# Designing a nanobody against ribosomal protein bL21

The target is large ribosomal subunit protein bL21 from Acidobacteriota.

Target sequence: MSYAVISAGGKQHKVAVGDQIRVEKMEAGVGDKVTFDQVLALQTDGGLQVGRPVLKGARVVGRVVAQDKAKKVLIFKKKRRKQYRRTRGHRQPFTAVVVEEIHAG

Starting nanobody, numbered sequentially along the chain: DVQLVESGGGLVQPGGSLRLSCAASESIASLPEVAWYRQGPGEQRELVAVIFTGGIIMYADSVKGRFTISRDNAKNMVYLLMSNLRPEDTAVYYCNRDEESPWGQGTQVTVSS

The two are predicted to dock like this:
């Protein structure tokens, strides 16, 4: 089974075909194909490869399944000397993508 | 530049275990990945395991299930725990950021009955 590690929105994702991932909001409609070309690592039957920092020619193709907002970010509370801080944080918009294809370079 | 120094190699019997260490001269939290490679006698260097900043880990099929890579950012250490060792695991082991960064001296692992 083939796996890839991609960088999307500054975060790393380990993916296989059929996986659903949430990435930073992309400009795409539900049902659109999207391509991730920042492939950091690829594992296939032919072995493990790691890029420098990316594997040229490798790409992961996914399909957008939802455009939604992430839940509110948790606020660290255990070290606070202040008694009150609003817990309302920025919502992190996201795009949900199902991985359809993994292409080696 | 970040220096990565390997240690922990030695002679071990088949089926045995050994933990390799990779000490960094600077914070490993800033490195996108750290990987272990190995080179057996007369062979090309091969990638064994990689750990990324976000904690994602990948292994070569030949060591999957037997080797465990880990990192300790507080100690600036990356480890490779090798279990159920086989003679074919005999090699000089290196840790590095990528294949184009300078290589260290490595640490010899010999698996022999």
């Amino acid at each position: 089974m083939s796996y890839a590690v991609i960088s999307a929105g500054g975060k790393q994702h380990k993916v296989a075909v059929g996986d659903q991932i949430r990435v930073e909001k992309m400009e795409a409609g539900v049902g659109d194909k999207v391509t991730f070309d920042q492939v950091l690592a690829l594992q296939t039957d032919g072995g493990l490869q790691v890029g420098r920092p990316v594997l040229k020619g490798a790409r992961v193709v996914g399909r957008v399944v939802a455009q939604d907002k992430a839940k509110k970010v948790l606020i660290f509370k255990k070290k606070r000397r202040k008694q009150y801080r609003r817990t309302r944080g920025h919502r992190q918009p996201f795009t949900a993508v199902v991985v359809e294809e993994i292409h080696a370079g | 530049d970040v220096q990565l120094v390997e240690s922990g190699g030695g002679l071990v019997q088949p089926g045995g275990s050994l933990r390799l260490s990779c000490a960094a001269s600077e914070s490993i939290a800033s490195l996108p990945e750290v990987a272990w490679y190995r080179q057996g006698p007369g062979e090309q260097r091969e990638l064994v395991a990689v750990i990324f900043t976000g904690g994602i880990i990948m292994y070569a099929d030949s060591v999957k299930g037997r080797f465990t890579i880990s990192r300790d950012n507080a100690k600036n250490m990356v480890y490779l725990l090798m279990s159920n060792l086989r003679p074919e695991d005999t090699a000089v082991y290196y840790c590095n950021r990528d294949e184009e960064s300078p290589w260290g001296q490595g640490t010899q692992v010999t698996v022999s009955s």

All structures and binding outcomes here are computed predictions, and none has been measured.

## CDR2 and the target's strands

In the binder's CDR2, F52 rests against target V5, Q12, L40 and A41, and I56 against target V5, Q12, H13 and K14. Does F52G/I56V retain less predicted affinity than the starting design?

Yes, far less, and no reliable bound structure emerges. Removing an aromatic ring and shortening its neighbor probably strips away hydrophobic packing, though this candidate cannot separate the two effects. The starting design remains the current lead.

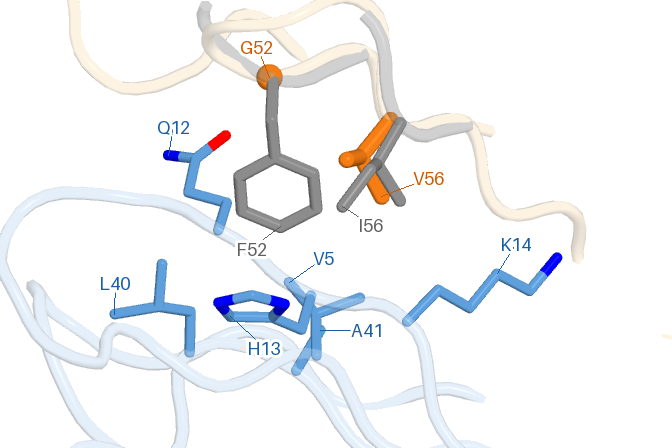
F52G/I56V is laid onto the earlier pose, with old side chains in gray, new ones in orange, and target V5, Q12, H13, K14, L40 and A41 in blue. Here and below, any dashes link polar atoms that lie close in one sampled model; the text follows the consensus of the predictions, so the two can differ.

Binder G54 hydrogen-bonds to target Q12 through its backbone. Does G54S hurt predicted binding?

No, it is essentially unchanged. Serine also hydrogen-bonds to Q12, so it seems to preserve an interaction without adding much. The current lead keeps glycine.

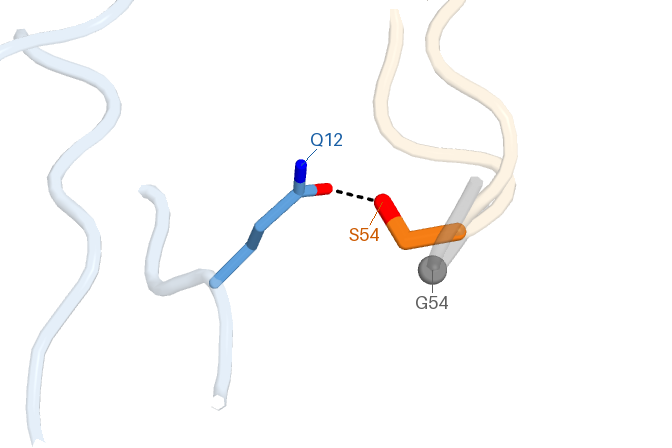
G54S is shown beside target Q12.

Binder I56 lies across target V5 and Q12 through K14, while E100 in CDR3 leans on target R52. Is I56E/E100Y good or bad for modelled binding?

Very bad, and the binder cannot be placed with confidence. A carboxylate beside target V5 may be costly to bury, but the tyrosine could also be responsible. Neither mutation is kept.

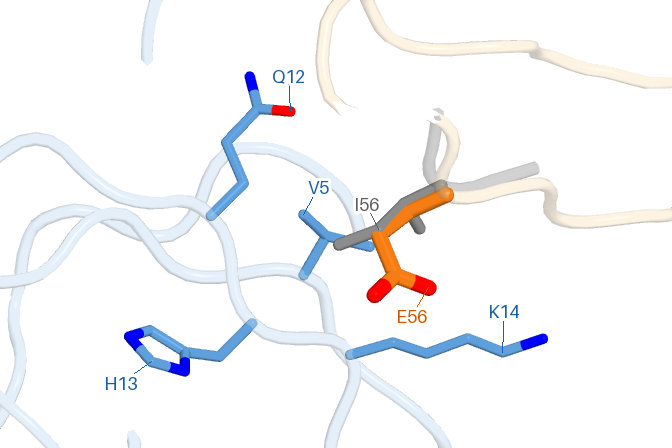
I56E is shown with target V5, Q12, H13 and K14.

Next to binder I56 and its patch around target V5, binder I57 makes a backbone hydrogen bond to target K14. Is I56Q/I57Y predicted to make the binder stickier?

No, much less sticky, with no dependable pose, so the pair is dropped. A backbone bond needs no particular side chain, which casts suspicion on the polar glutamine at 56, although the bulky tyrosine is not cleared.

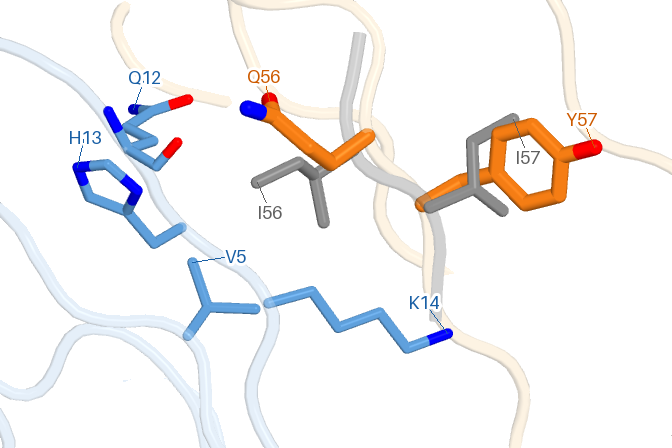
I56Q/I57Y is overlaid on the earlier pose near target V5, Q12, H13 and K14.

On its own, I56V trims a methyl group from the binder side chain that contacts target V5, Q12, H13 and K14. Does this candidate retain less computed affinity than the current lead?

Yes, it retains less. Valine still meets V5 and Q12 but no longer reaches H13 or K14, suggesting that isoleucine's length matters. The predicted loss is milder than with F52G/I56V, so F52G probably added damage there. I56 stays.

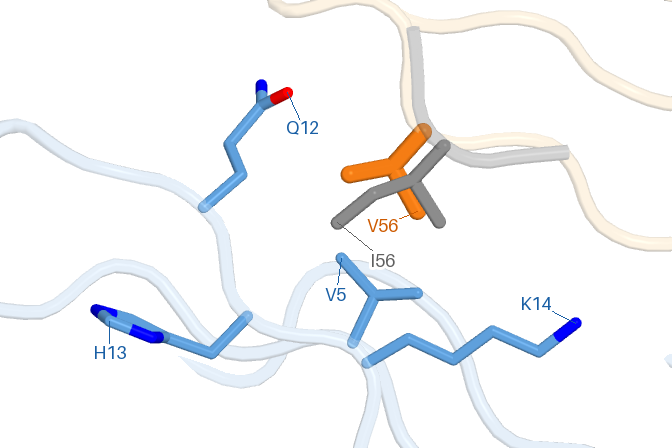
I56V is shown against target V5, Q12, H13 and K14.

Binder M58 sits among target Y3, V5, A41, Q43 and L48. Is M58L expected to hurt binding?

No, predicted binding is about the same. Leucine keeps V5 and L48, trades the other contacts for target K14, and leaves binder I57 without its backbone bond to K14. The site appears to accept another hydrophobic shape, but the current lead retains methionine.

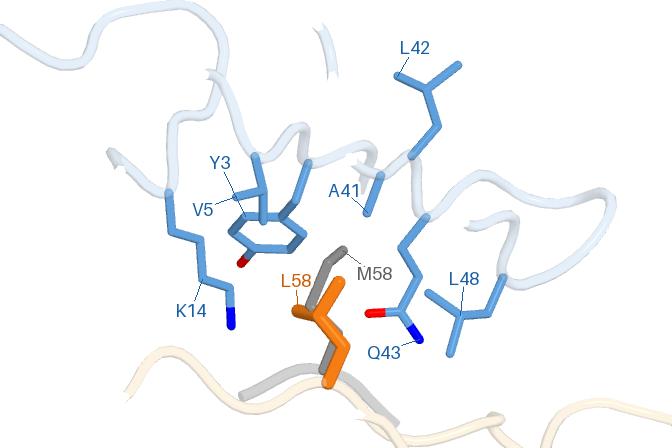
M58L is shown among target Y3, V5, K14, A41, L42, Q43 and L48.

## CDR1 and CDR2 around target Q12

Binder P32, in CDR1, only grazes target Q12. Is P32N good or bad for predicted binding?

Neither. Asparagine makes equally faint contact with Q12, so there is probably little gained or lost. The mutation is not carried forward.

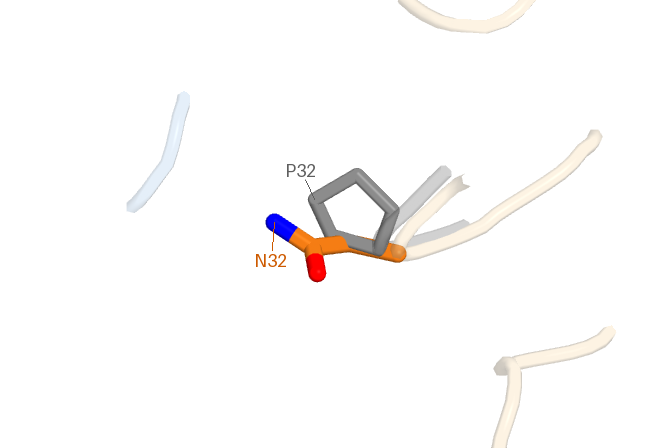
P32N is shown with no target residue close enough to draw.

P32N/F52Y combines that mutation at the edge of target Q12 with a hydroxyl on the binder ring that contacts target V5, Q12, L40 and A41. Does it make the modelled binder stickier?

No, far less sticky, and no trustworthy pose is found. Since P32N alone is neutral, F52Y is the likely cause. Its hydroxyl may lack room or a hydrogen-bond partner in this largely nonpolar patch. The current lead is unchanged.

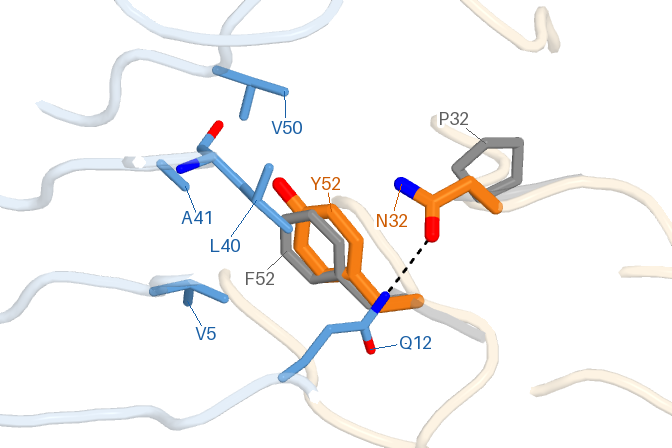
P32N/F52Y is shown with target V5, Q12, L40, A41 and V50.

## CDR3 and the target's G51–P53 loop

Binder E99 makes only glancing contact with target R52. Does E99Q leave the binder with less predicted affinity?

No, it holds more, and this candidate becomes the current lead. Glutamine lies against R52 and hydrogen-bonds to the backbone of target V50. Its amide can donate a hydrogen bond where a carboxylate cannot, which plausibly explains the gain.

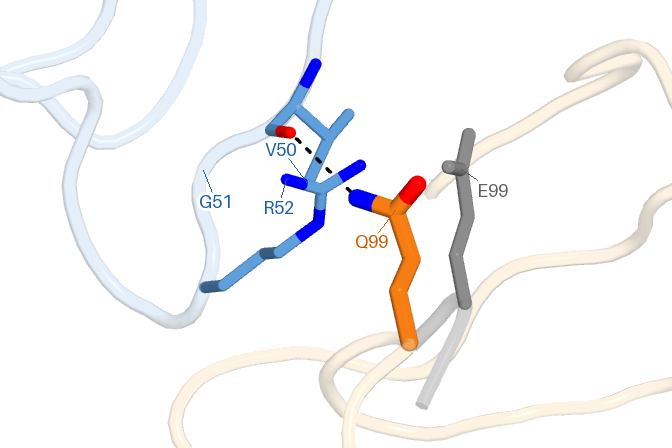
E99Q is shown beside target V50, G51 and R52.

The neighboring binder residue, D98, just brushes target G51 and R52. Does D98N hurt computed binding?

No, it helps greatly, and D98N joins E99Q in the current lead. Asparagine settles against target R52 and P53, while binder E100 loses its contact with R52. A neutral amide of nearly the same size probably sheds water more easily than aspartate, letting it lie closer to the loop.

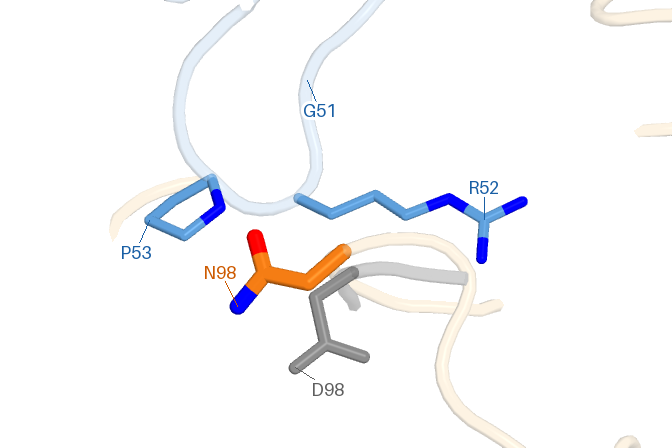
D98N is shown beside target G51, R52 and P53.

Binder N98 now contacts target R52 and P53, while Q99 touches target V50 and R52 and bonds to the V50 backbone. Is N98E/Q99F good or bad for predicted binding?

Very bad. E98 scarcely reaches target G51, and F99 keeps contact with R52 but loses the backbone bond. Both mutations remove an amide and either could drive the decline, so both amides stay in the current lead without either being singled out.

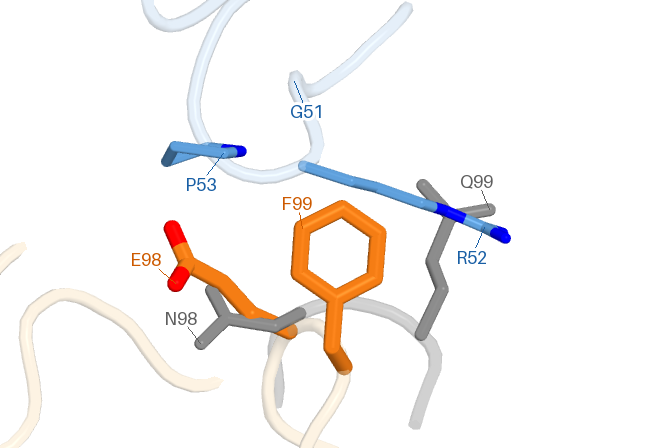
N98E/Q99F is shown near target G51, R52 and P53, with the old binder laid onto the new pose.

N98I puts a hydrophobic side chain where the binder's asparagine meets target R52 and P53. Is this candidate expected to be stickier?

No, it is predicted to be much less sticky and is set aside. Isoleucine only skims R52, and binder Q99 loses both its bond to target V50 and its packing against R52. The branched, nonpolar side chain seems to fit poorly and unsettle its neighbor, so removing the charge at 98 is apparently not enough.

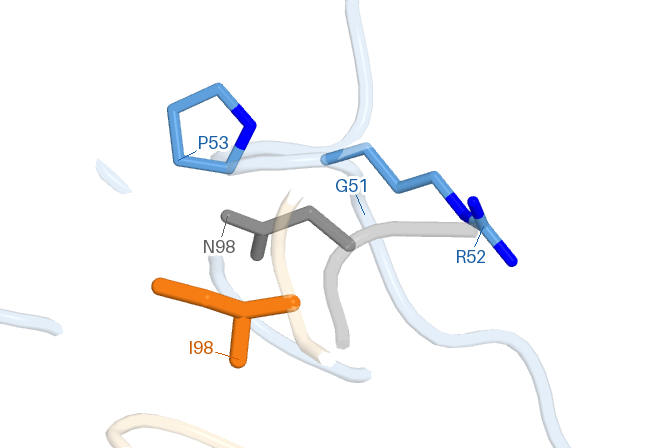
N98I is shown with target G51, R52 and P53.

## Across the target's loop and strands

In the current lead, binder P32 makes a backbone hydrogen bond to target Q12, which T53 in CDR2 hardly contacts. Does P32I/T53S retain less modelled affinity?

No, it holds more, and both mutations are carried forward. I32 rests on target P53, while S53 now hydrogen-bonds to Q12. The pair may add hydrophobic contact at the loop while keeping Q12 partnered, but neither mutation is tested alone.

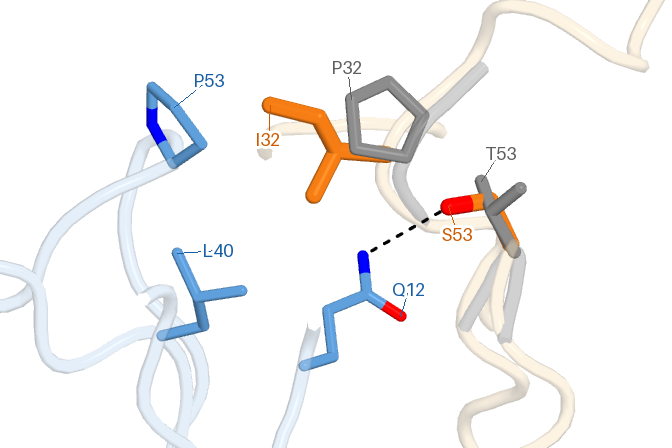
P32I/T53S is shown with target Q12, L40 and P53.

Binder Q99 bonds to the backbone of target V50 and lies against V50 and the positively charged R52. Does Q99E hurt predicted binding?

Yes, severely, so glutamine stays. Glutamate forms a salt bridge with R52, and binder I57 regains a backbone bond to target K14. However, position 99 loses its hold on target V50, and binder N98 loses R52. The salt bridge apparently cannot repay the loss of the amide's backbone bond and the packing around it.

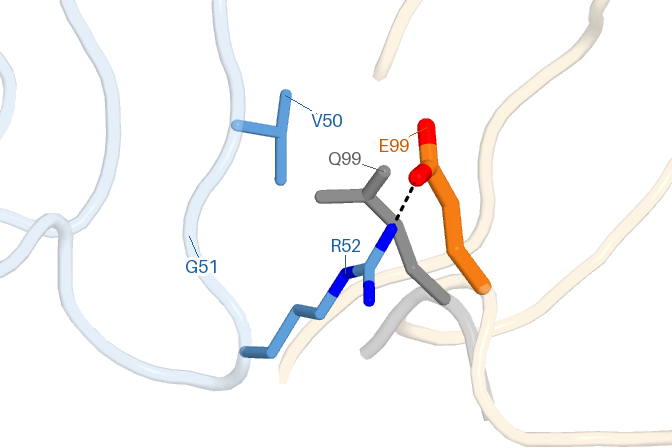
Q99E is shown beside target V50, G51 and R52.

Binder F52 covers target V5, Q12, L40 and A41, and Y59, also in CDR2, makes a backbone hydrogen bond to target Q43. Is F52R/Y59H good or bad for computed binding?

Very bad, with no convincing bound arrangement. Placing arginine's charge on a mostly hydrophobic patch is a plausible cause, consistent with the other candidates that replace F52, though Y59H may contribute. Neither is adopted.

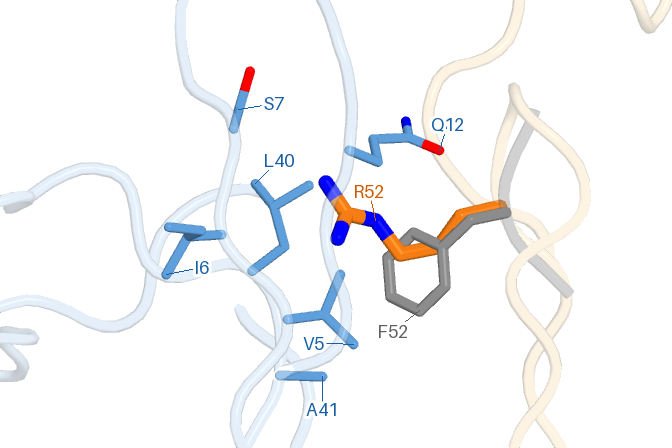
F52R is laid onto the earlier pose among target V5, I6, S7, Q12, L40 and A41.

The binder's V50, in CDR2, touches the target's own V50, while binder I56 spans target V5, Q12, H13 and K14. Is V50E/I56L predicted to make the binder stickier?

No, far less sticky, and the current lead stands. The pose is too uncertain for contacts to explain why. Glutamate may bury a charge against the target's valine, leucine may fit differently from isoleucine, or both.

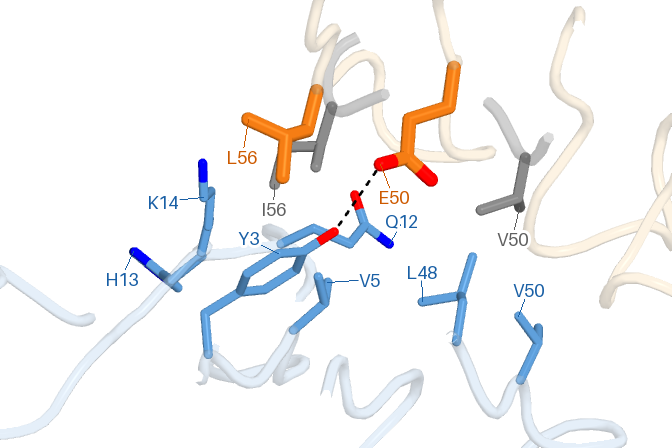
V50E/I56L is shown with target Y3, V5, Q12, H13, K14, L48 and V50.

## The whole interface

The best design carries P32I/T53S/D98N/E99Q and is predicted to bind far better than the starting nanobody, with a confidently modelled interface.

Final sequence: DVQLVESGGGLVQPGGSLRLSCAASESIASLIEVAWYRQGPGEQRELVAVIFSGGIIMYADSVKGRFTISRDNAKNMVYLLMSNLRPEDTAVYYCNRNQESPWGQGTQVTVSS

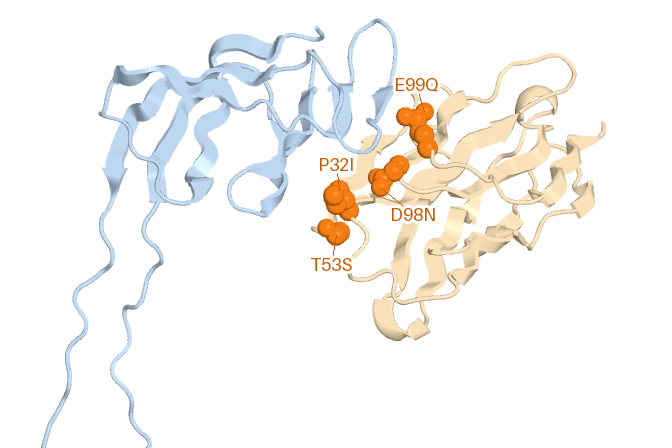
The whole final complex shows the target in pale blue and the binder in pale orange, with side chains that differ from the start as orange spheres.

Against the target's strands, the predictions favor well-fitted hydrophobic side chains: phenylalanine at binder position 52 over target V5, L40 and A41, and isoleucine at 56 reaching target H13 and K14. Position 58 accepts methionine or leucine, while binder L47 and V50 cover target V50. Around this core, binder S53 and the G54 backbone bond to target Q12, and binder Y59 makes a backbone bond to target Q43.

At the target's loop, the predictions favor neutral amides: asparagine at 98 against target R52 and P53, and glutamine at 99 bonding to the target V50 backbone. Isoleucine at 32, resting on target P53, is favored together with serine at 53.

They argue against acidic residues at 98 or 99 despite the nearby arginine, and against isoleucine at 98 or valine at 56. On the less direct evidence of paired mutations, they also discourage replacing F52 or putting polar or charged side chains at binder positions 50 and 56.